The target is a bacterial organic solvent tolerance ABC transporter substrate-binding protein: MVHLCARKRRVSTNGLRTVALVFVTLWLFAFSASSQGTEAPTEAVRETVTKILRILDDPSLKDPTRHAQRRRMLEEIAADRFDYAEMSKRVLGGYWRPLTEVQRKEFVEVYKSFLSDKYAGRIEDYTGRKQEVGYLAERIEGSYAEVRTELRSDKTALPMDYRLLLKDGQWSAYDIIIDGVSLVSNYRSQFQKIIRESSYDQLVTKLRERTVVDEPKSKR

The starting design is a 65-residue minibinder: QPYLSADDFEDFEDDPFIAMILRRIRRRVRENGDDSEETVAALLSLVIVFLGVFGAALAARRRRQ

A model of the two together, with the target as the first chain:
Amino acid sequence: MVHLCARKRRVSTNGLRTVALVFVTLWLFAFSASSQGTEAPTEAVRETVTKILRILDDPSLKDPTRHAQRRRMLEEIAADRFDYAEMSKRVLGGYWRPLTEVQRKEFVEVYKSFLSDKYAGRIEDYTGRKQEVGYLAERIEGSYAEVRTELRSDKTALPMDYRLLLKDGQWSAYDIIIDGVSLVSNYRSQFQKIIRESSYDQLVTKLRERTVVDEPKSKR
Amino acid sequence: QPYLSADDFEDFEDDPFIAMILRRIRRRVRENGDDSEETVAALLSLVIVFLGVFGAALAARRRRQ
Repeated sequence: MVHLCARKRRVSTNGLRTVALVFVTLWLFAFSASSQGTEAPTEAVRETVTKILRILDDPSLKDPTRHAQRRRMLEEIAADRFDYAEMSKRVLGGYWRPLTEVQRKEFVEVYKSFLSDKYAGRIEDYTGRKQEVGYLAERIEGSYAEVRTELRSDKTALPMDYRLLLKDGQWSAYDIIIDGVSLVSNYRSQFQKIIRESSYDQLVTKLRERTVVDEPKSKR
Repeated sequence: QPYLSADDFEDFEDDPFIAMILRRIRRRVRENGDDSEETVAALLSLVIVFLGVFGAALAARRRRQ
């Protein structure tokens, strides 16, 4: 370390060769490790989707006493590969920048809870048959990627695409596009209207009201 | 039999996002000659479950902090 780089005073010929060999070896090792650090965006999606489907299809986890365990396993997979902060930033668009750091953390958590309250109730009731996922294409532009997949059932294929960002050597999804319908774009339109007509605080209040009680909608 | 029934679709009637996706699924099923309510239900059920999985990450994030 410091001895290798900082102490060259009165180094013998053997010491100079030793330092040079170690320096070259470390350089080659660092280069090799750097070239192997990042999986492709499609492989990140495939690994994640495969884990999700394995848990959903596992009969030992469908017992009602295991519902909390199954949800926890799925939560860990999603937290590892889905960038809720980036999603939240894009959902708020221009209203994100003026928020305080406290408000940004608040919105990320409230938005996650809103999505969970709205959609996660069906996880425990999932009894789907084996579905196939096709992996069709990827596009990478710098730190951005798009992965195109399709969900296959019988003769029908439904496009399900992912938008990802590379952060700290890892691809994480921030949007899901189902047959051209973007989750981010849909909620951006709704949330920006609320902020424009009321306020950010009113948006947070409305989102929390949907996450406070998990009641089925009443039909009249 | 399929997980999502007609009653389960009624639960999402007021969700514009799900309504739009359901219309897209029905169009695709029809265009591929599939003509199967079971296929529509299977695809929609899986979409909603994936949306739910991505919404379910709250507790895991807290554990890491």

The binder's third helix lies in a hydrophobic site lined by target Ile52, Leu53, Phe82, Tyr119, Met160 and Ile176. Its second helix runs along target Leu158, Ile178, Asp179 and Val181, and an earlier loop meets target Lys118 and Arg122. All structures and binding effects here are computed, and none has been tested by experiment.

## Design 1: Positions 3, 12 and 49

The first substitutions are Tyr3Ala + Phe12Lys + Val49Ala. Binder Tyr3 touches target Thr127, Phe12 rests on target Tyr119 and Arg122, and Val49 meets target Leu56, Ile123 and Tyr126.

The calculation shows no preference, so the start remains the best design so far. Ala3 and Lys12 make no steady contact, and Ala49 keeps only target Tyr126. The lost packing may be dispensable, or offset by a new backbone hydrogen bond to target Gln131.

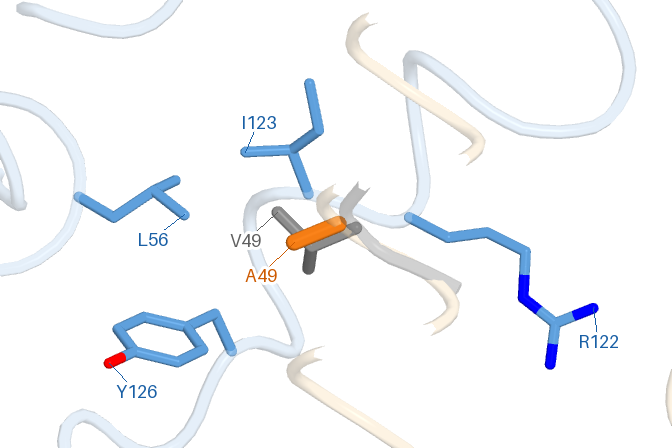
Val49Ala near target Leu56, Ile123 and Tyr126, with the old side chain gray, the new one orange and target residues blue. Here and below, any dashes link polar atoms that lie close in one sampled model; the text goes by what most predictions agree on, which may be fewer bonds.

## Design 2: Positions 20, 29 and 50

Next comes Met20Ile + Val29His + Phe50Ala. Binder Met20 touches target Val181, Val29 touches target Thr156, and Phe50 sits among target Val49, Ile52, Leu53 and Met160.

This design is strongly disfavored, and the binder shifts position. Ile20 keeps its partner, His29 has none, and Ala50 reaches only target Met160 and Ile178. Removing the ring probably leaves a hydrophobic pocket underfilled.

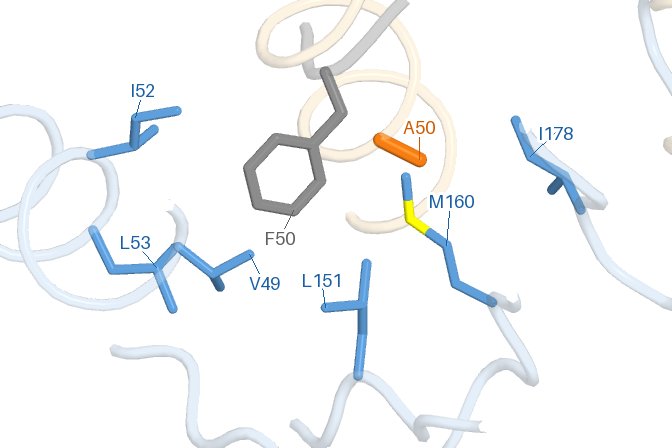
Phe50Ala with target Val49, Ile52, Leu53 and Met160.

## Design 3: Positions 4, 32 and 56

In Leu4Ile + Asn32Asp + Ala56Pro, the outgoing binder residues respectively graze target Arg122, lean on Lys155 and touch Glu75.

The calculation rates this about level with the start, which stays in place. Ile4 has no steady partner, Asp32 only brushes target Lys155 and its neighbors, and Pro56 meets target Ser116. These positions seem peripheral enough to tolerate change.

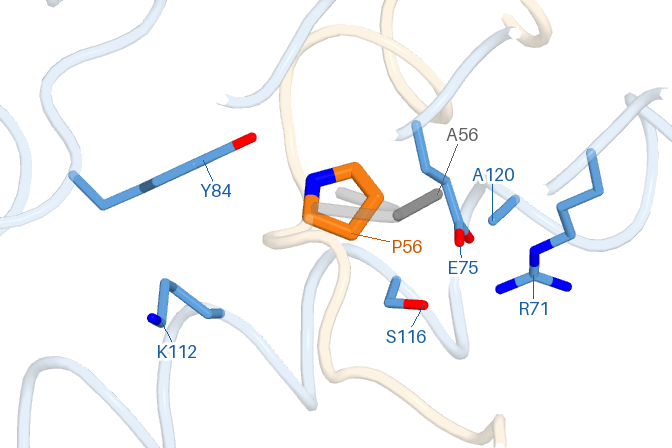
Ala56Pro near target Glu75 and Ser116.

## Design 4: Positions 3, 28, 50 and 57

Here the substitutions are Tyr3Trp + Arg28Gln + Phe50Thr + Ala57Thr. Besides the Tyr3 and Phe50 contacts already described, binder Arg28 forms a salt bridge with target Asp179, and Ala57 nestles against target Ala78, Ala79 and Tyr84.

The calculation disfavors this heavily. Trp3 moves to target Asp125, Gln28 offers Asp179 only a neutral hydrogen bond, Thr50 keeps just Met160, and Thr57 just Tyr84. Both the lost charge pair and the lost ring are plausible causes.

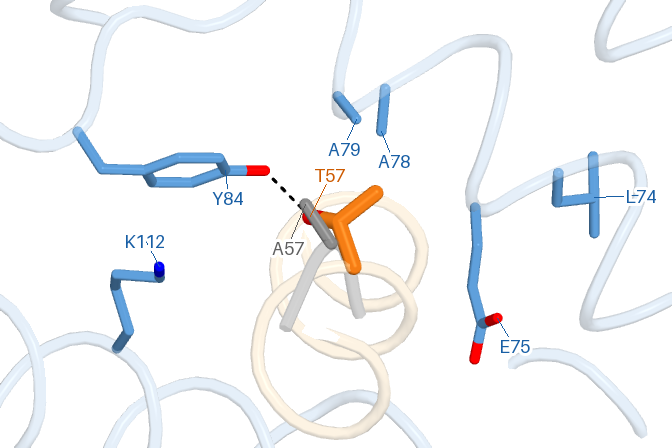
Ala57Thr beside target Ala78, Ala79 and Tyr84.

## Design 5: Positions 4, 12, 17 and 43

This design carries Leu4Ala + Phe12Tyr + Phe17Tyr + Leu43Met. Binder Leu4 and Phe12 lie by target Arg122. Phe17 covers target Val181, Ser182, Leu183 and Asn186, while Leu43 meets target Leu151, Ser153 and Thr156.

It is disfavored. Ala4 makes no steady contact, but Tyr12 hydrogen-bonds to target Arg122, Tyr17 bonds to the target backbone, and Met43 adds target Leu158. The contacts give no clear explanation, though the new hydrogen bonds may not repay the cost of taking hydroxyls out of water.

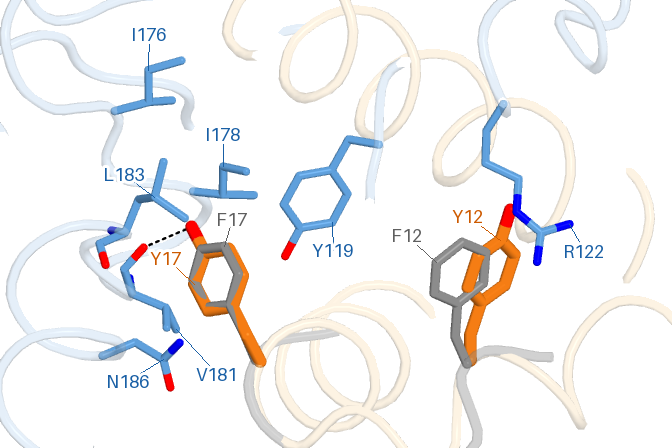
Phe17Tyr and Phe12Tyr with target Tyr119, Arg122, Val181 and Leu183.

## Design 6: Positions 10, 18, 33 and 54

Now consider Glu10Ser + Ile18Lys + Gly33Ala + Phe54Trp. Binder Glu10 has no steady partner, Ile18 rests on target Tyr119, Gly33 skims target Lys155, and Phe54 sits against target Phe82, Tyr162 and Ile176.

The calculation disfavors the combination. Ser10 stays free, Ala33 forms a backbone hydrogen bond with target Lys155, and Trp54 extends to target Thr48 and Arg81. The larger ring may crowd its pocket, while Lys18 brings a positive charge beside target Lys118.

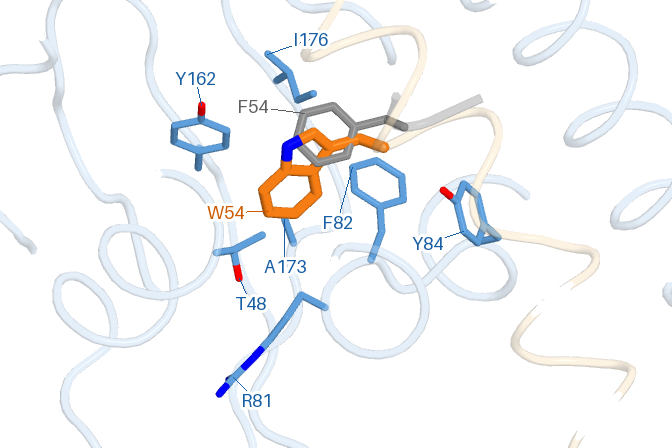
Phe54Trp among target Arg81, Phe82, Tyr162 and Ile176.

## Design 7: Positions 43, 46, 50 and 51

Leu43Ile + Leu46Met + Phe50Tyr + Leu51Ala all fall in the binder's third helix. Between Leu43 and Phe50, binder Leu46 touches target Tyr126, Gln131 and Leu151, and Leu51 lies against target Tyr119 and Leu183.

The result is strongly disfavored. Ile43 keeps only target Thr156, Met46 loses Tyr126, Tyr50 leaves Val49, Ile52 and Leu53, and Ala51 has no steady contact. Hydrophobic packing thins along the helix, and even an aromatic replacement seems unable to reproduce the fit of Phe50.

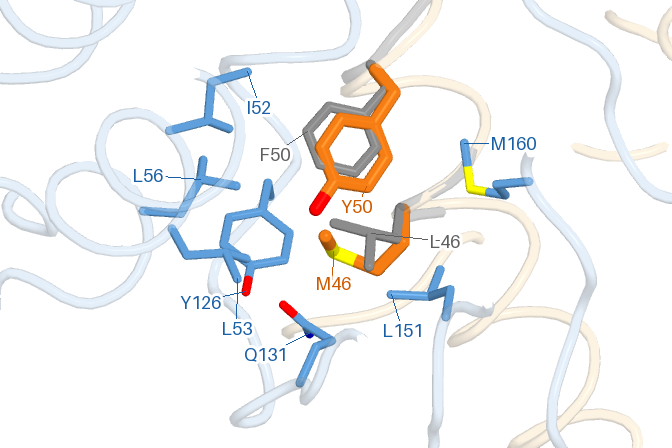
Phe50Tyr and Leu46Met with target Ile52, Leu53, Tyr126 and Met160.

## Design 8: Positions 3, 24 and 49

Tyr3Phe + Arg24His + Val49Glu revisits binder Tyr3 and Val49 and changes Arg24, which touches target Val181 and hydrogen-bonds to the backbone of target Asp179.

The calculation is essentially indifferent, and the start is retained. Phe3 loses target Thr127, His24 preserves the backbone bond, and Glu49 pairs with target Arg70. Having accepted both alanine and glutamate, binder position 49 probably sits at the rim of the hydrophobic site.

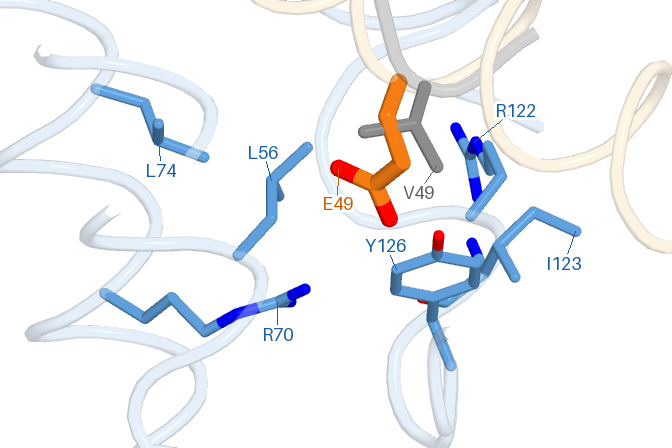
Val49Glu near target Leu56 and Arg70.

## Design 9: Positions 21, 28 and 59

The next set is Ile21Pro + Arg28Ala + Ala59Gln. Binder Ile21 touches target Ile178, Arg28 lies across target Pro159 to reach Asp179, and Ala59 has no steady partner.

It is disfavored by a wide margin, and the binder moves. Pro21 still meets target Ile178, while Ala28 and Gln59 merely graze Thr156 and Ser113. Position 28 loses its salt bridge, and proline, lacking a backbone NH, may also distort the helix.

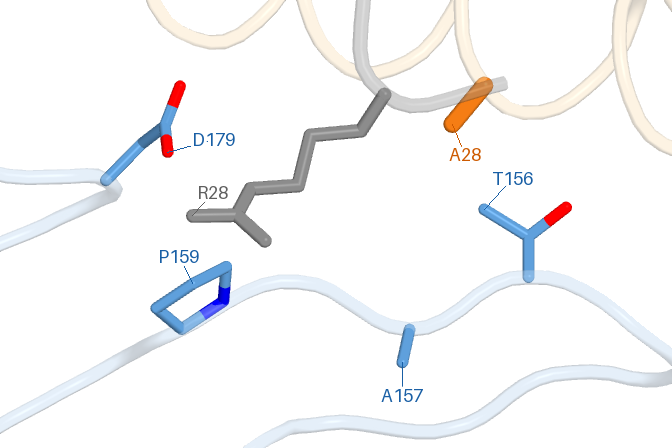
Arg28Ala with target Thr156, Pro159 and Asp179.

## Design 10: Positions 43, 51 and 61

Leu43Tyr + Leu51Gln + Arg61Phe replaces the binder leucines on target Leu151 and Tyr119, along with an arginine near the like-charged target Lys112.

The calculation disfavors it. Tyr43 makes hydrogen bonds around target Ser153, Phe61 finds target Ala79, and Gln51 keeps the leucine's partners. A polar amide against target Tyr119 and Leu183 may cost more than relieving the repulsion gains.

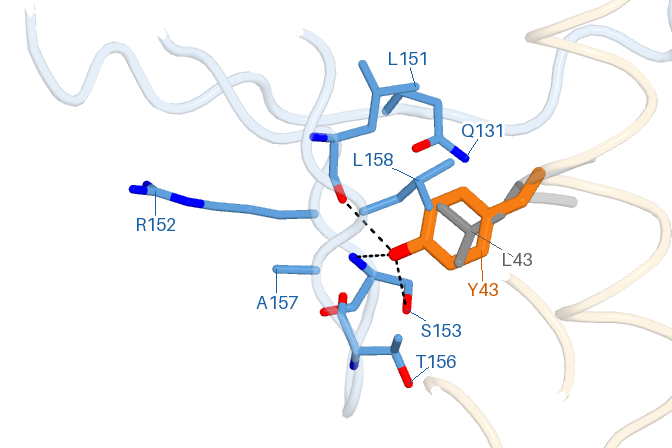
Leu43Tyr beside target Leu151, Ser153 and Thr156.

## Design 11: Positions 10, 51 and 58

With Glu10Val + Leu51Phe + Leu58Tyr, the changes fall on the binder's unpaired Glu10, on Leu51 against target Tyr119 and Leu183, and on Leu58 against target Lys112.

This is disfavored. Val10 stays free, Tyr58 hydrogen-bonds to target Glu109, and Phe51 trades target Leu183 for Ile176 and Ile178. Taken with the alanine and glutamine variants, this suggests that position 51 needs leucine's shape as well as its hydrophobicity.

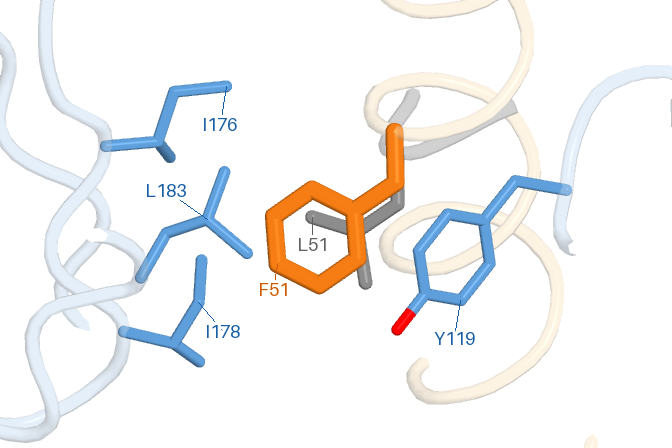
Leu51Phe among target Tyr119, Ile176, Ile178 and Leu183.

## Design 12: Positions 14, 15, 28 and 57

The substitutions are Asp14Glu + Asp15Thr + Arg28His + Ala57Val. Binder Asp14 skims target Lys217, Asp15 pairs with target Lys118 and hydrogen-bonds to Tyr119, Arg28 pairs with target Asp179, and Ala57 sits by target Ala78, Ala79 and Tyr84.

The calculation disfavors this design. Glu14 and Thr15 make no steady contact, Val57 touches target Ala79 and Lys112, and the largely neutral His28 hydrogen-bonds to target Asp179. Weaker charge pairing is a likely reason.

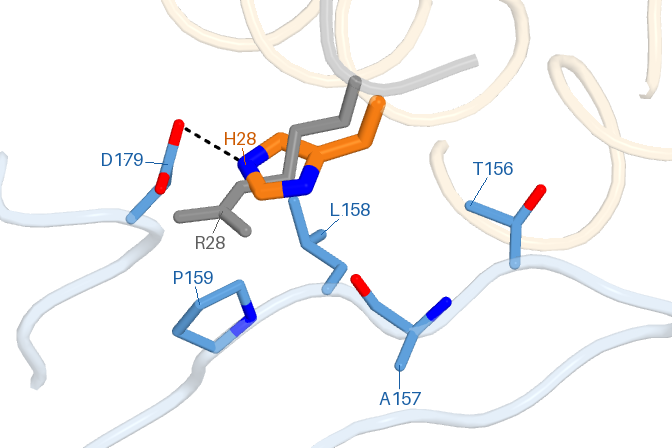
Arg28His with target Ala157, Pro159 and Asp179.

## Design 13: Positions 11, 17 and 56

In Asp11Glu + Phe17Leu + Ala56Gly, binder Asp11 starts out paired with target Arg122, Phe17 spread over target Val181, Ser182, Leu183 and Asn186, and Ala56 against target Glu75.

The calculation favors this design, which becomes the best design so far, with all three substitutions carried forward. Glu11 keeps the salt bridge, Leu17 touches only target Asn186, and Gly56 makes glancing contacts. Binder Met20 and Ile21 gain target Asn186 and Val181 respectively, so a smaller residue at 17 may let the helix settle. No substitution can be credited alone.

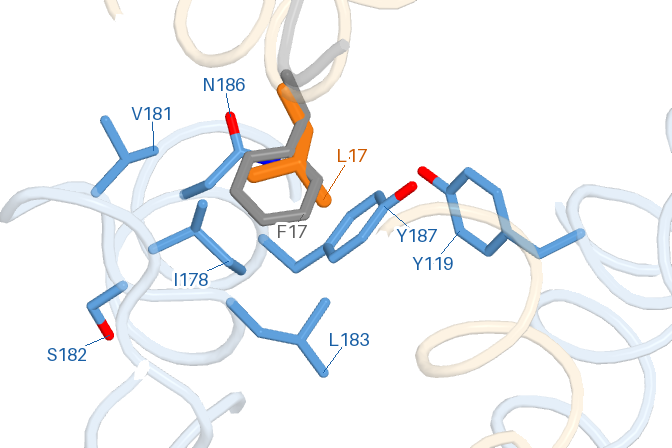
Phe17Leu near target Val181, Leu183 and Asn186.

## Design 14: Positions 11, 20, 28 and 42

On this new base comes Glu11Arg + Met20Trp + Arg28Met + Ala42Tyr. Binder Glu11 and Arg28 pair with target Arg122 and Asp179, Met20 touches target Val181 and Asn186, and Ala42 touches target Arg129.

It is sharply disfavored. Trp20 meets target Asp179 and Val181, and Tyr42 meets Ser153. More tellingly, Arg11 faces a like charge and Met28 covers target Asp179 without balancing it, which probably outweighs a new salt bridge from binder Arg24.

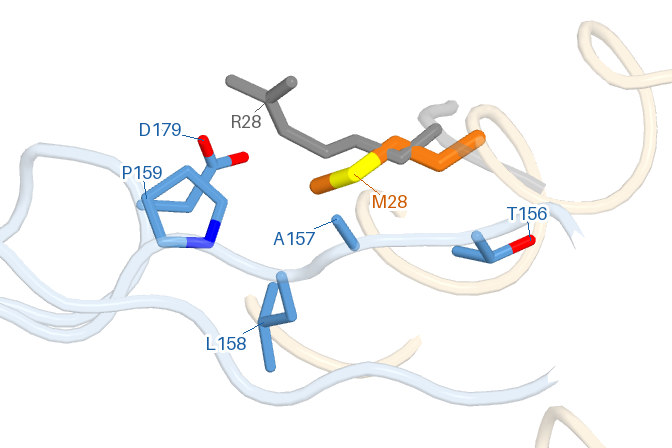
Arg28Met with target Leu158, Pro159 and Asp179.

## Design 15: Positions 12, 28 and 49

Phe12Tyr + Arg28Tyr + Val49Ser alters the binder's ring on target Tyr119 and Arg122, its salt bridge to Asp179, and its packing around Ile123 and Tyr126.

The calculation strongly disfavors it. Tyr12 hydrogen-bonds to target Arg122 but leaves Tyr119, Ser49 barely reaches its neighbors, and Tyr28 lies uncharged against target Asp179. Since positions 12 and 49 have tolerated other changes, losing Arg28 is the likeliest cause.

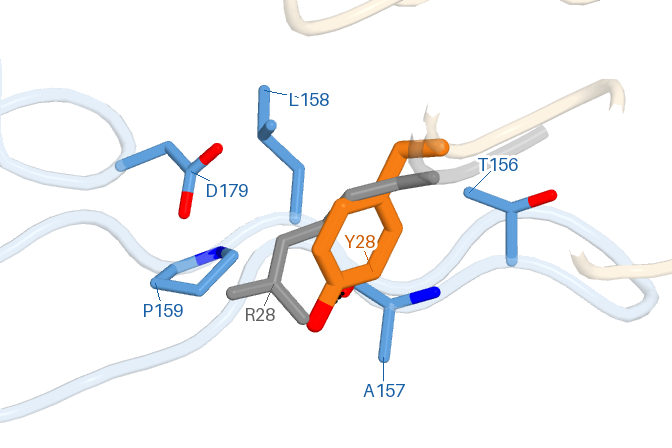
Arg28Tyr beside target Leu158, Pro159 and Asp179.

## Design 16: Positions 21, 48 and 64

Next is Ile21Leu + Ile48Leu + Arg64Met. Binder Ile21 rests on target Ile178 and Val181, Ile48 on target Tyr119 and Arg122, and Arg64 has no steady partner.

The design is disfavored. Leu21 keeps its partners and Met64 stays free, but Leu48 loses target Tyr119, as does binder Phe12. Altered branching may loosen the packing around that tyrosine.

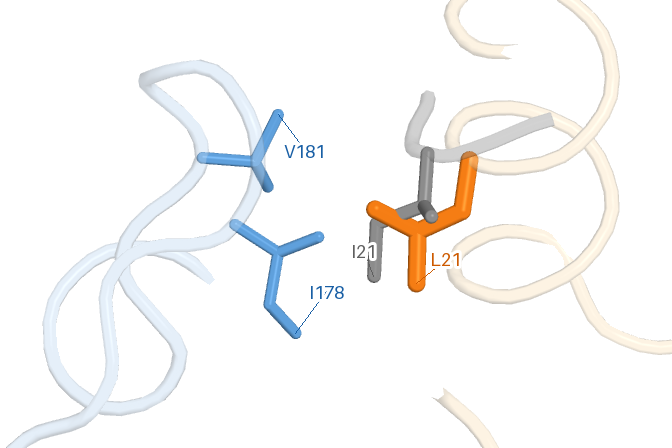
Ile21Leu with target Ile178 and Val181.

## Design 17: Positions 29, 32, 34 and 54

This design combines Val29Met + Asn32Ala + Asp34Asn + Phe54Ala. Binder Val29, Asn32 and Asp34 lie along target Lys155 and Thr156, while Phe54 contacts target Thr48, Ile52, Phe82, Tyr162 and Ile176.

It is favored by the calculation, and all four substitutions are kept. Met29 and Ala32 rest on target Thr156. Asn34 hydrogen-bonds to Thr156 and the backbone of target Asp154, possibly helped by shedding a negative charge near that acid. Ala54 retains target Phe82, Ile176 and a backbone hydrogen bond to Tyr84. The ring therefore looks dispensable, though its removal may not be the source of the gain.

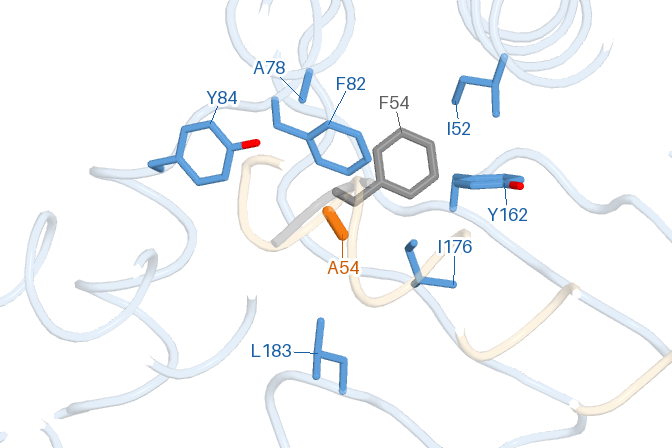
Phe54Ala among target Phe82, Tyr84, Tyr162 and Ile176.

Design 17 is the best overall, with a confidently predicted interface and a better computed result than the start. It carries Asp11Glu + Phe17Leu + Val29Met + Asn32Ala + Asp34Asn + Phe54Ala + Ala56Gly.

Its sequence is: QPYLSADDFEEFEDDPLIAMILRRIRRRMREAGNDSEETVAALLSLVIVFLGVAGGALAARRRRQ

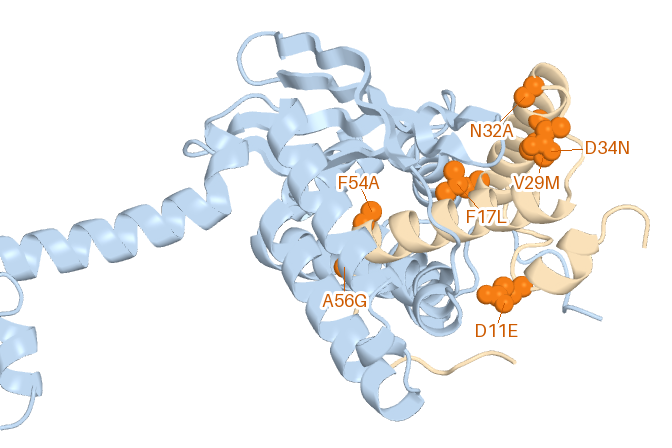
The final complex, with the target pale blue, the binder pale orange and side chains that differ from the start as orange spheres.

## What this target wants

The predictions favor two binder anchors: Phe50 among target Val49, Ile52, Leu53 and Met160, and Arg28 paired with target Asp179. Every design replacing either is disfavored, although none changes them in isolation. Around them, the calculation prefers Leu51 against target Tyr119 and Leu183, leucine at binder position 43, and isoleucine at 21 and 48.

At the edges, the favored designs keep acidic binder residues at 11 and 15, near target Arg122 and Lys118, and the best has a neutral hydrogen-bonding residue at 34. Leucine suffices at binder position 17, alanine at 54 and glycine at 56, while positions 3 and 49 appear fairly forgiving.

The predictions argue against positive charges beside target Lys118 or Arg122, proline within the second helix, and polar side chains in the hydrophobic core. They also give little support to larger rings added for extra contact, since fit and charge pairing appear to matter more.